The target was actinorhodin polyketide synthase from actinomycetes, and the sequence used may be a single domain of it. The site was largely helical, running from S44 to R56, with neighbouring loops and a stretch around M67. The binder was an antibody Fv.

All structures were predicted, and each effect came from comparing modelled interfaces rather than from measurement.

Target: MPGSSPFTLDHLRATLRAAAGADDISSLEGAIDDTEFVSLGYDSIALLETTSRIEREWSVSLDEQAMAAASTPRELVALVNAHLSAKTP

Starting design: VH: EVKLEESGGGLVQPGGSMKLSCAASGFTFSDYFMNWVRQSPEKGLEWVAEIFNKANNYAIYYAESVKERFTILRDDSKSSVYLQMNSLRAEDTGIYYCSRQGYGGGSRSSKGMDVWGAGTTVTVSS VL: DIQMTQSPTSLSASVGETVTITCRTSENMNAIYTWYQQKQGKSPQVLVYNINNLADGVPSRFSGSGSGTQYSLKINSLQPEDFGTYYCQHRFFYAITFGGGTKLEIK

The two are predicted to dock like this:
């Protein structure tokens, strides 16, 4: 069901693991919804890699200003889902 | 020895074209993001373009000043990155460095542009 | 879009002095801050990455600090080999910006 599936925290976890070589994935398995990405060890280039993968895989376009406002997993999941909703006919 | 070596610079007229090359050695080139950075007395260091590695589908980003005139390319089989420059302007004059972004390899934090070449000079003049 | 002001533009100091170079940004963002040294006739080299991490082989007299919109490179006990030009770099996602540079001359 492409284009209609909600983007979930588990989808984000998988993408975060793929970014920057994911050797330390144990920090992603807990309640991370409201933990800032910098506290999870993700700097701006790692987040760029993560969002670039999301844009490609989910066919969304995320602008820099919106990405700057999404400093936690909960906020980024909400941002992606907002863009997915805008694409649904 | 980790090394980057640029070539292809020279004198070119405004509106002309030029292609720069950068040959890499001493590291697994296909794992790294690669950059072009230029330098002039007027502006100092100025980022030009970045190309991601294969794992990230070779995503490409440009500085606004060069967008639609310059094209960054890479060939992992030759461990090389290139910069095709079209519609050149006087303000494009400078030393062009290729650099490696120190990022990845099990780390989620960048280590800056940790390898630079010696640069190649581009002069855009009548 | 980000405006970066690196200060001072030039600086003269004696061997053994402590100097501080500052980079200010127009906005507070969750960005990566990196310092580079460029010696005369050479390409830049990374000194301090992501605010306060020393690159391999960099002497401990160099340190980085900062938060918000102001970030600094400090050089304790200045040595003759420290002269050259220093650049800060701000990276936010794909937006990479260098400061204007600080030329450090040793008296």
């Amino acid at each position: 069901m492409p284009g209609s599936s909600p983007f979930t925290l588990d989808h984000l976890r998988a993408t975060l693991r793929a970014a920057a070589g994911a050797d330390d994935i144990s920090s992603l398995e807990g309640a991370i919804d409201d933990t800032e990405f910098v506290s999870l060890g993700y700097d701006s280039i790692a987040l760029l890699e993560t969002t670039s993968r999301i844009e490609r895989e989910w066919s969304v376009s995320l602008d820099e200003q919106a990405m700057a406002a999404a400093s936690t997993p909960r906020e980024l999941v909400a941002l992606v889902n907002a863009h997915l909703s805008a694409k649904t006919p | 020895e980790v090394k980057l070596e640029e070539s292809g610079g020279g004198l070119v007229q405004p509106g002309g074209s030029m292609k720069l090359s950068c040959a890499a050695s001493g590291f697994t080139f296909s794992d790294y993001f690669m950059n072009w950075v230029r330098q002039s007395p007027e502006k100092g260091l100025e980022w030009v373009a970045e190309i991601f590695n294969k794992a990230n589908n070779y995503a490409i980003y440009y500085a606004e000043s060069v967008k639609e005139r310059f094209t960054i390319l890479r060939d992992d089989s030759k461990s090389s990155v290139y910069l095709q420059m079209n519609s050149l302007r006087a303000e494009d004059t400078g030393i062009y460095y290729c650099s490696r972004q120190g990022y990845g390899g099990g780390s989620r934090s960048s280590k800056g542009m940790d390898v630079w070449g010696a640069g190649t000079t581009v002069t855009v003049s009548s | 879009d980000i405006q970066m002001t690196q200060s001072p533009t030039s600086l003269s100091a004696s061997v053994g002095e402590t100097v501080t170079i500052t980079c200010r940004t127009s906005e507070n963002m969750n960005a990566i801050y990196t310092w580079y040294q460029q010696k005369q006739g050479k390409s830049p080299q990374v000194l301090v990455y992501n605010i306060n991490n020393l690159a391999d082989g960099v002497p401990s007299r160099f340190s980085g600090s900062g938060s918000g919109t102001q970030y600094s490179l400090k050089i304790n006990s200045l040595q003759p080999e420290d002269f050259g030009t220093y650049y800060c770099q701000h990276r936010f996602f794909y937006a990479i910006t260098f400061g204007g540079g600080t030329k450090l001359e040793i008296k």

Numbering is sequential along each chain, not by an antibody scheme. Binder residues are marked VH or VL, and unmarked residues belong to the target.

## Round 1

The mutations were Y to F at VH position 103 and I to F at VL position 32. VH Y103 had touched I45 and A46 and hydrogen-bonded to E49, while VL I32 lay against D43, S44 and I45. The variant was predicted to bind far less strongly than the starting design. No reliable pose emerged. Losing the hydroxyl or crowding in a ring could each have been responsible.

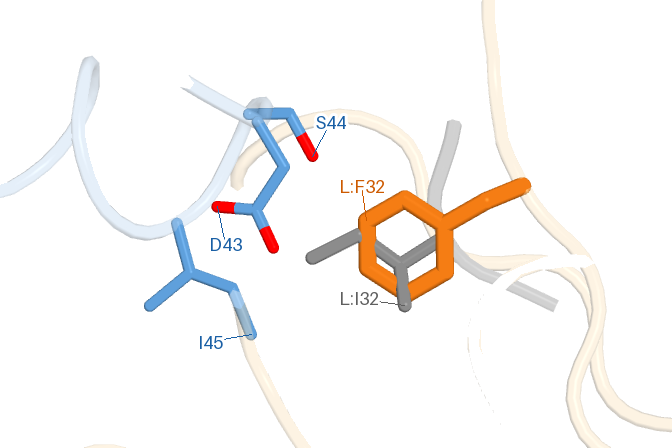
I to F at VL position 32 near target D43, S44 and I45, with the old side chain gray, the new one orange and target residues blue. These views use one predicted model apiece and draw its polar contacts as dashes; the text goes by what most predictions agree on, which may be fewer bonds.

## Round 2

In VH, S became D at position 109 and F at position 110. VH S109 had grazed D43, and the VH S110 backbone had hydrogen-bonded to it. For this binder, the pair severely hindered predicted binding. The model could not place the variant confidently. A carboxylate beside D43 may have been repelled, or the ring may not have fitted.

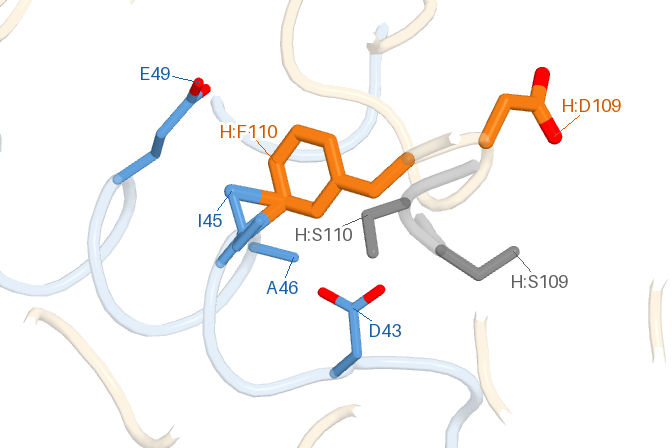
S to D at VH position 109 and S to F at 110, near target D43, I45 and E49.

## Round 3

VH received N to D at position 56 and A to T at position 59. VH N56 had hydrogen-bonded to E49, and VH A59 had brushed S52. The binder's modelled grip was tightened, and this variant became the current lead. VH D56 formed a salt bridge with R53 and a backbone hydrogen bond to R56, while VH T59 made only light contact. The salt bridge plausibly outweighed the like charge of nearby E49.

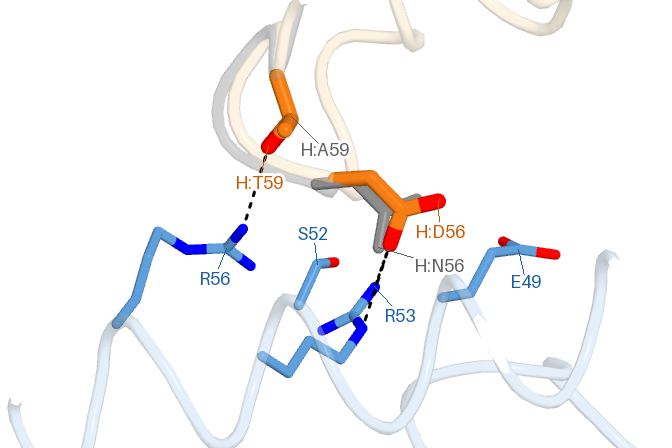
N to D at VH position 56 and A to T at 59, near target E49, R53 and R56.

## Round 4

The VL mutations were F to M at position 92 and F to W at position 93. VL F92 had rested on E64 and A68, and VL F93 on L47, L48 and M67. Together they appeared to compromise predicted binding badly. No dependable pose resulted. Tryptophan may have been too large for that hydrophobic patch, or the ring at VL 92 was missed.

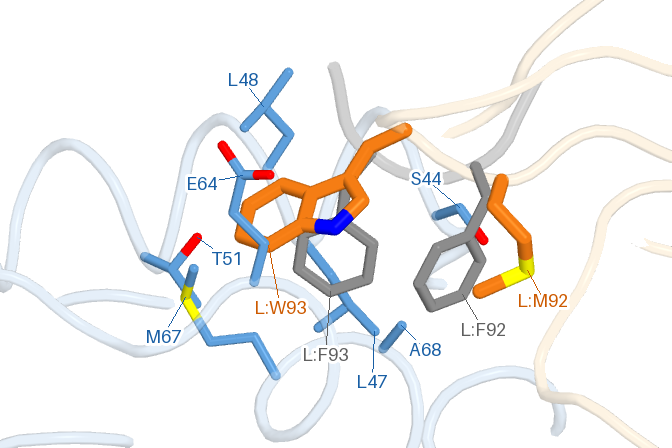
F to M at VL position 92 and F to W at 93, near target L47, L48, M67 and A68.

## Round 5

This round tried F to R at VH position 52 and S to F at VH position 107. VH F52 had packed against L48, whereas VH S107 had no lasting contact. The variant seemed, in the model, to bind far less strongly than the current lead. Its placement was uncertain. A charge would suit L48 poorly, though the added ring could also have interfered.

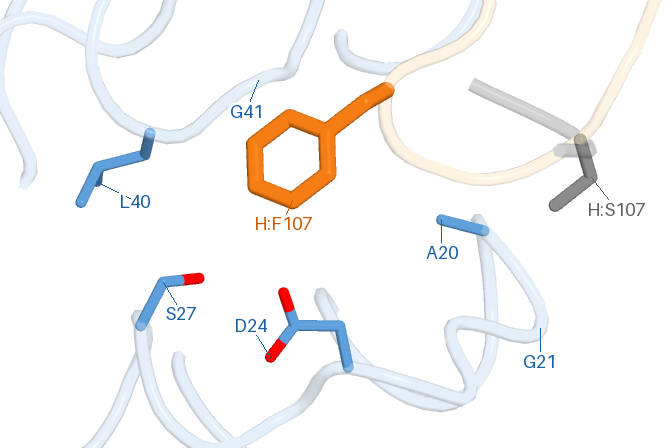
S to F at VH position 107, laid onto the earlier pose near target A20, D24 and L40.

## Round 6

VL took R to V at position 91 and Y to H at position 94. VL R91 had touched I45, and VL Y94 had touched L48 and E64. The pair was computed to be roughly binding-neutral, so the current lead stayed. VL V91 still met I45 and VL H94 still met L48, although VL 92 and 94 both lost E64. Preserving the nonpolar contacts probably sufficed.

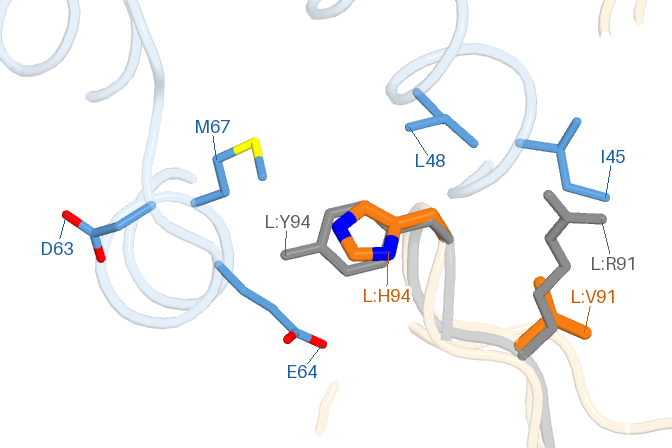
R to V at VL position 91 and Y to H at 94, near target I45, L48 and E64.

## Round 7

The binder was altered by F to N at VL position 92 and Y to A at VL position 94. The old rings had covered L48, E64 and A68 between them. Its predicted grip was greatly loosened. The model found no convincing pose, perhaps because too much contact surface went at once.

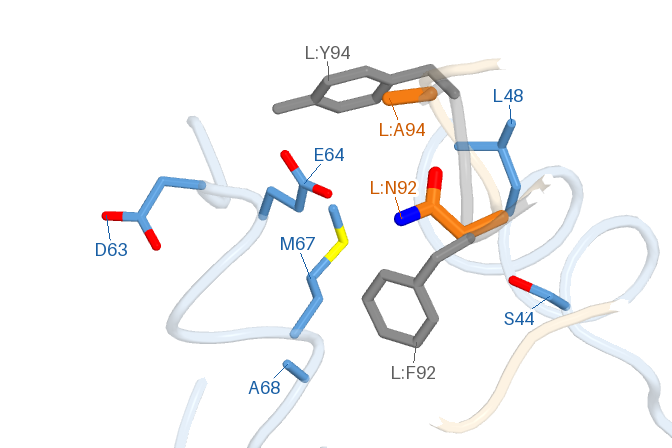
F to N at VL position 92 and Y to A at 94, laid onto the earlier pose near target L48, E64 and A68.

## Round 8

The VH mutations were D to N at position 56 and R to G at position 108. VH D56 had paired with R53, and VH R108 had leaned on A20. In the model, this appeared to compromise binding. VH N56 regained its hydrogen bond to E49 but lacked the salt bridge, and VH G108 only skimmed G41, D43 and A46. Either loss could have mattered.

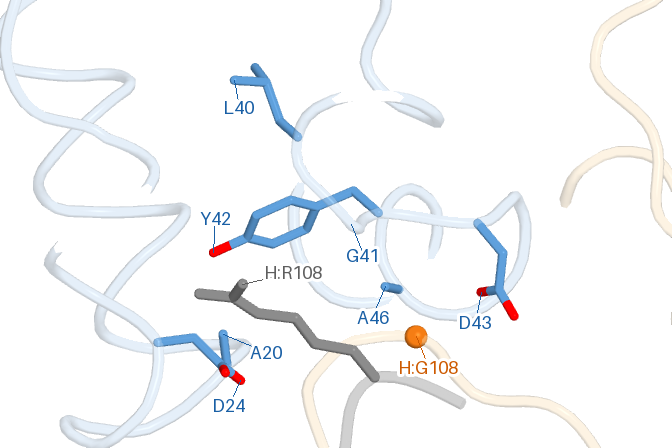
R to G at VH position 108, near target A20, G41 and D43.

## Round 9

Next came R to K at VH position 108 and N to Y at VL position 30, whose old residues had touched A20 and V38 respectively. The variant was predicted to bind about as strongly as the current lead, which was kept. VH K108 met A20 and G41 and hydrogen-bonded to the L40 backbone, while VL Y30 grazed S44 and S71. Lysine, also long and basic, apparently stood in for arginine.

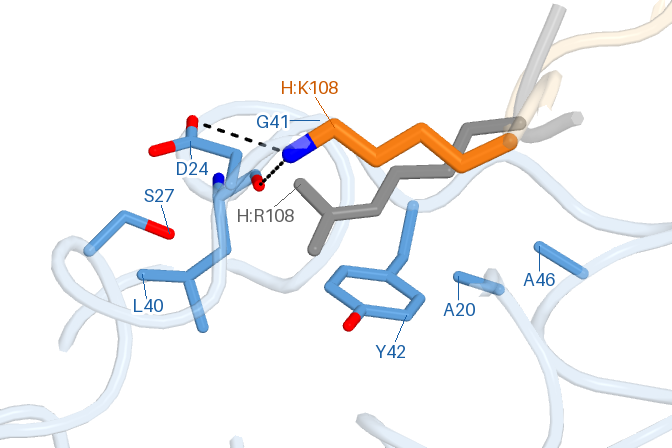
R to K at VH position 108, near target A20, L40 and G41.

## Round 10

D to N at VH position 56 was paired with I to V at VL position 32. VH D56 had bridged to R53, and VL I32 had spanned D43 to I45. The combination greatly hindered modelled binding. The salt bridge vanished, VL V32 reached only D43, and VH Y61 left L48, although VH R108 gained hydrogen bonds. Since round 8 shared the VH mutation and fell less, the shorter VL side chain may have added to the cost.

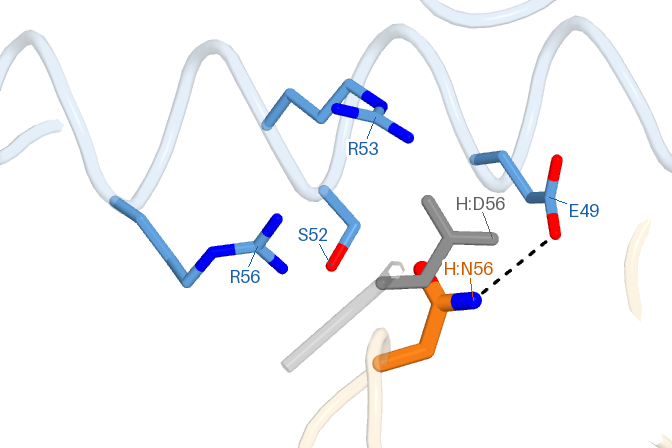
D to N at VH position 56, near target E49, R53 and R56.

## Round 11

VL was altered by R to S at position 91 and F to Y at position 92. VL R91 had lain against I45, and VL F92 against E64 and A68. The computed grip was much loosened. No trustworthy pose was obtained. Serine may have covered I45 less well than arginine or valine, or the added hydroxyl may have fitted poorly.

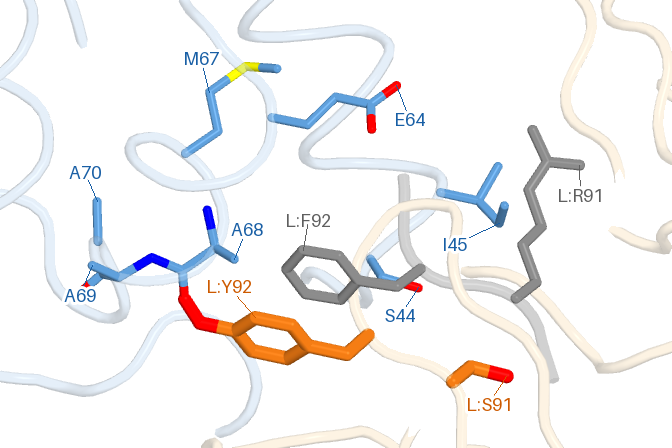
R to S at VL position 91 and F to Y at 92, near target I45, E64 and A68.

## Round 12

The VH mutations were F to N at position 33 and S to F at position 107. VH F33 had packed against E49, while VH S107 had no steady partner. The pair appeared to compromise predicted binding severely. The complex was not modelled confidently. Round 5 shared the VH 107 mutation, making it a suspect, but losing the VH 33 ring was also a possible cause.

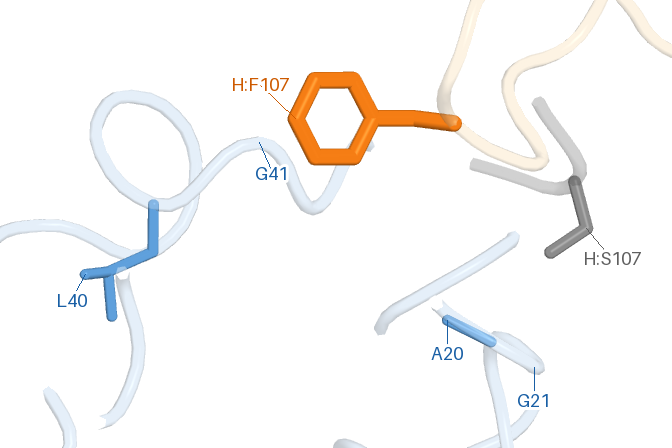
S to F at VH position 107, laid onto the earlier pose near target A20, L40 and G41.

## Round 13

This round tried D to R at VH position 56 and N to F at VL position 30. VH D56 had paired with R53, and VL N30 had touched V38. The variant was predicted to bind far less strongly than the current lead. VH R56 bridged to E55 instead, and VL F30 settled against F37, V38, S44, L47 and S71. However, VH F33, N57 and Y61 lost their contacts with E49, R56 and L48, suggesting that the binder had shifted unfavorably.

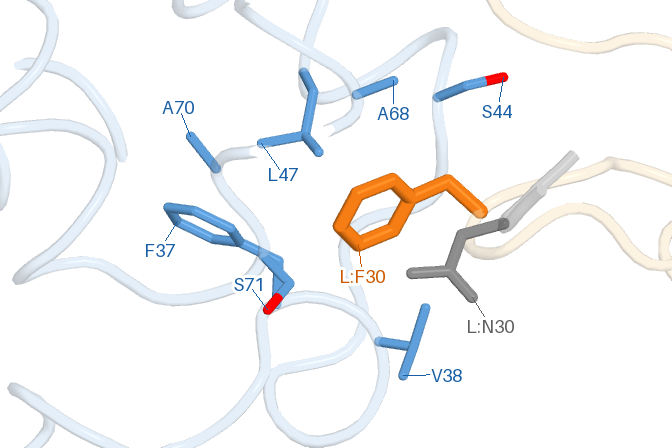
N to F at VL position 30, near target F37, V38, S44 and L47.

## Round 14

The mutations were D to W at VH position 56 and I to K at VL position 32. The old residues had engaged R53 and D43 to I45 respectively. For this binder, they greatly hindered predicted binding. No pose was reliable. Tryptophan could not form the salt bridge, and lysine probably replaced isoleucine's compact packing poorly.

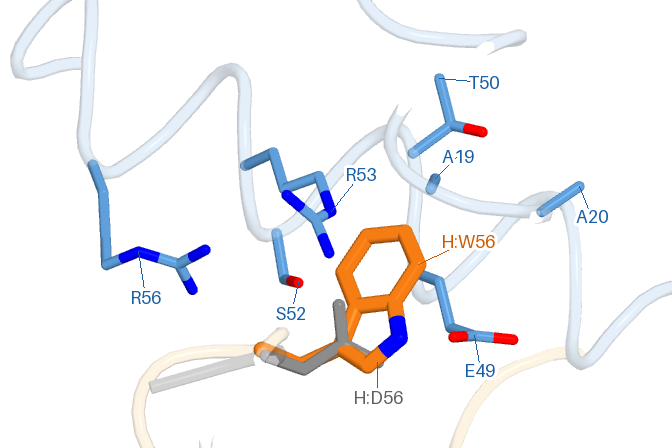
D to W at VH position 56, laid onto the earlier pose near target E49, R53 and R56.

## Round 15

The binder received F to S at VH position 52 and N to K at VL position 30, where the old residues had touched L48 and V38. Its modelled grip was loosened. VL K30 formed a salt bridge with E36, but VH S52 made no lasting contact, and VH F33 and D56 came away from E49. Uncovering L48 probably cost more than the peripheral charge pair returned.

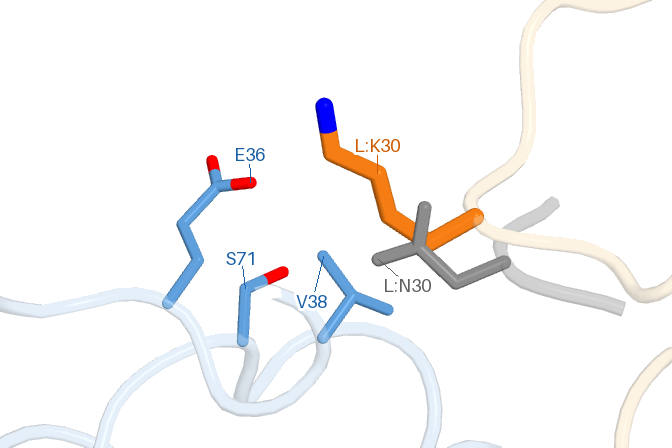
N to K at VL position 30, near target E36, V38 and S71.

## Round 16

The mutations were N to D at VH position 57 and Y to R at VL position 94. VH N57 had rested on R56, and VL Y94 on L48 and E64. They appeared to boost predicted binding, and the variant became the current lead. VH D57 added a salt bridge with R56, VL R94 lay against E64, and VH F33 regained I45. Both new charges complemented their neighbours, so either may have contributed.

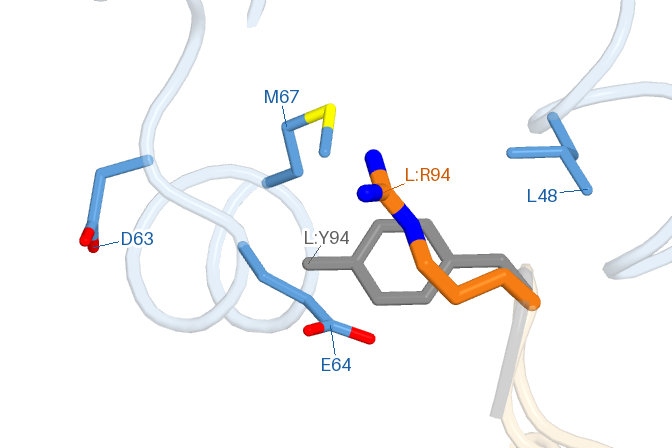
Y to R at VL position 94, near target L48, D63 and E64.

## Round 17

This round tried Q to E at VH position 101 and F to L at VL position 93. VH Q101 had touched I45. VL F93 had packed against L47, L48 and M67, with a backbone hydrogen bond to S44. The variant was predicted to bind more strongly than the current lead and replaced it. Both residues kept the same partners, so the contacts did not explain the gain.

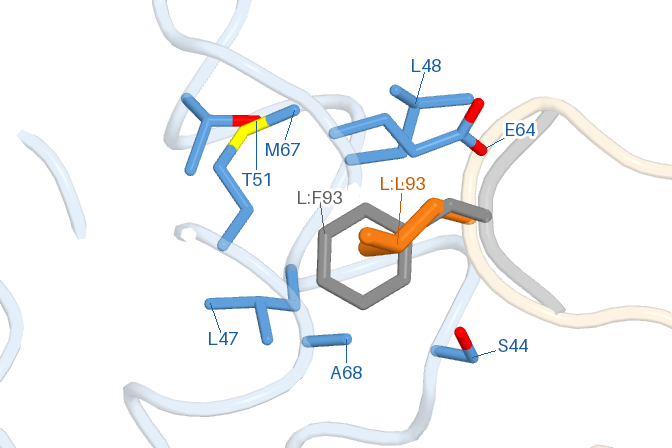
F to L at VL position 93, near target S44, L47, L48 and M67.

## The resulting design

The best design carried the mutations from rounds 3, 16 and 17: VH D56, D57, T59 and E101, and VL L93 and R94. It was predicted to bind far more strongly than the start, with a confidently modelled interface. In that model VH T59 hydrogen-bonded to R56, while VH D57 packed against R56 without a clear salt bridge.

Final design: VH: EVKLEESGGGLVQPGGSMKLSCAASGFTFSDYFMNWVRQSPEKGLEWVAEIFNKADDYTIYYAESVKERFTILRDDSKSSVYLQMNSLRAEDTGIYYCSREGYGGGSRSSKGMDVWGAGTTVTVSS VL: DIQMTQSPTSLSASVGETVTITCRTSENMNAIYTWYQQKQGKSPQVLVYNINNLADGVPSRFSGSGSGTQYSLKINSLQPEDFGTYYCQHRFLRAITFGGGTKLEIK

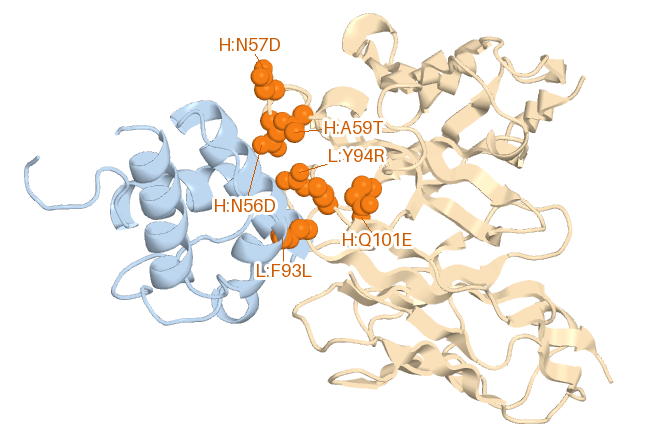
The whole final complex, with the target pale blue, the binder pale orange and side chains that differ from the start as orange spheres.

## What the predictions favored

Mutations always came in pairs, so these preferences were inferences. The predictions favored nonpolar cover for I45, L47, L48 and M67, supplied by VL I32, leucine at VL 93 and aromatics at VH 33, 52 and 61. They also favored keeping VL F92 against A68, VH Y103 hydrogen-bonded to E49 and the VH S110 backbone bonded to D43.

Around that core, they favored aspartates at VH 56 and 57 facing R53 and R56, arginine at VL 94 beside E64, and a long basic residue at VH 108 near A20. Valine was tolerated at VL 91, and new contacts at VL 30 brought no net gain.

The changes to avoid were those seen only in variants predicted to be weaker: replacing VH F52, VH D56, VL I32 or VL F92, adding bulky rings at VH 107, VH 110 or VL 93, and placing an acid at VH 109 beside D43.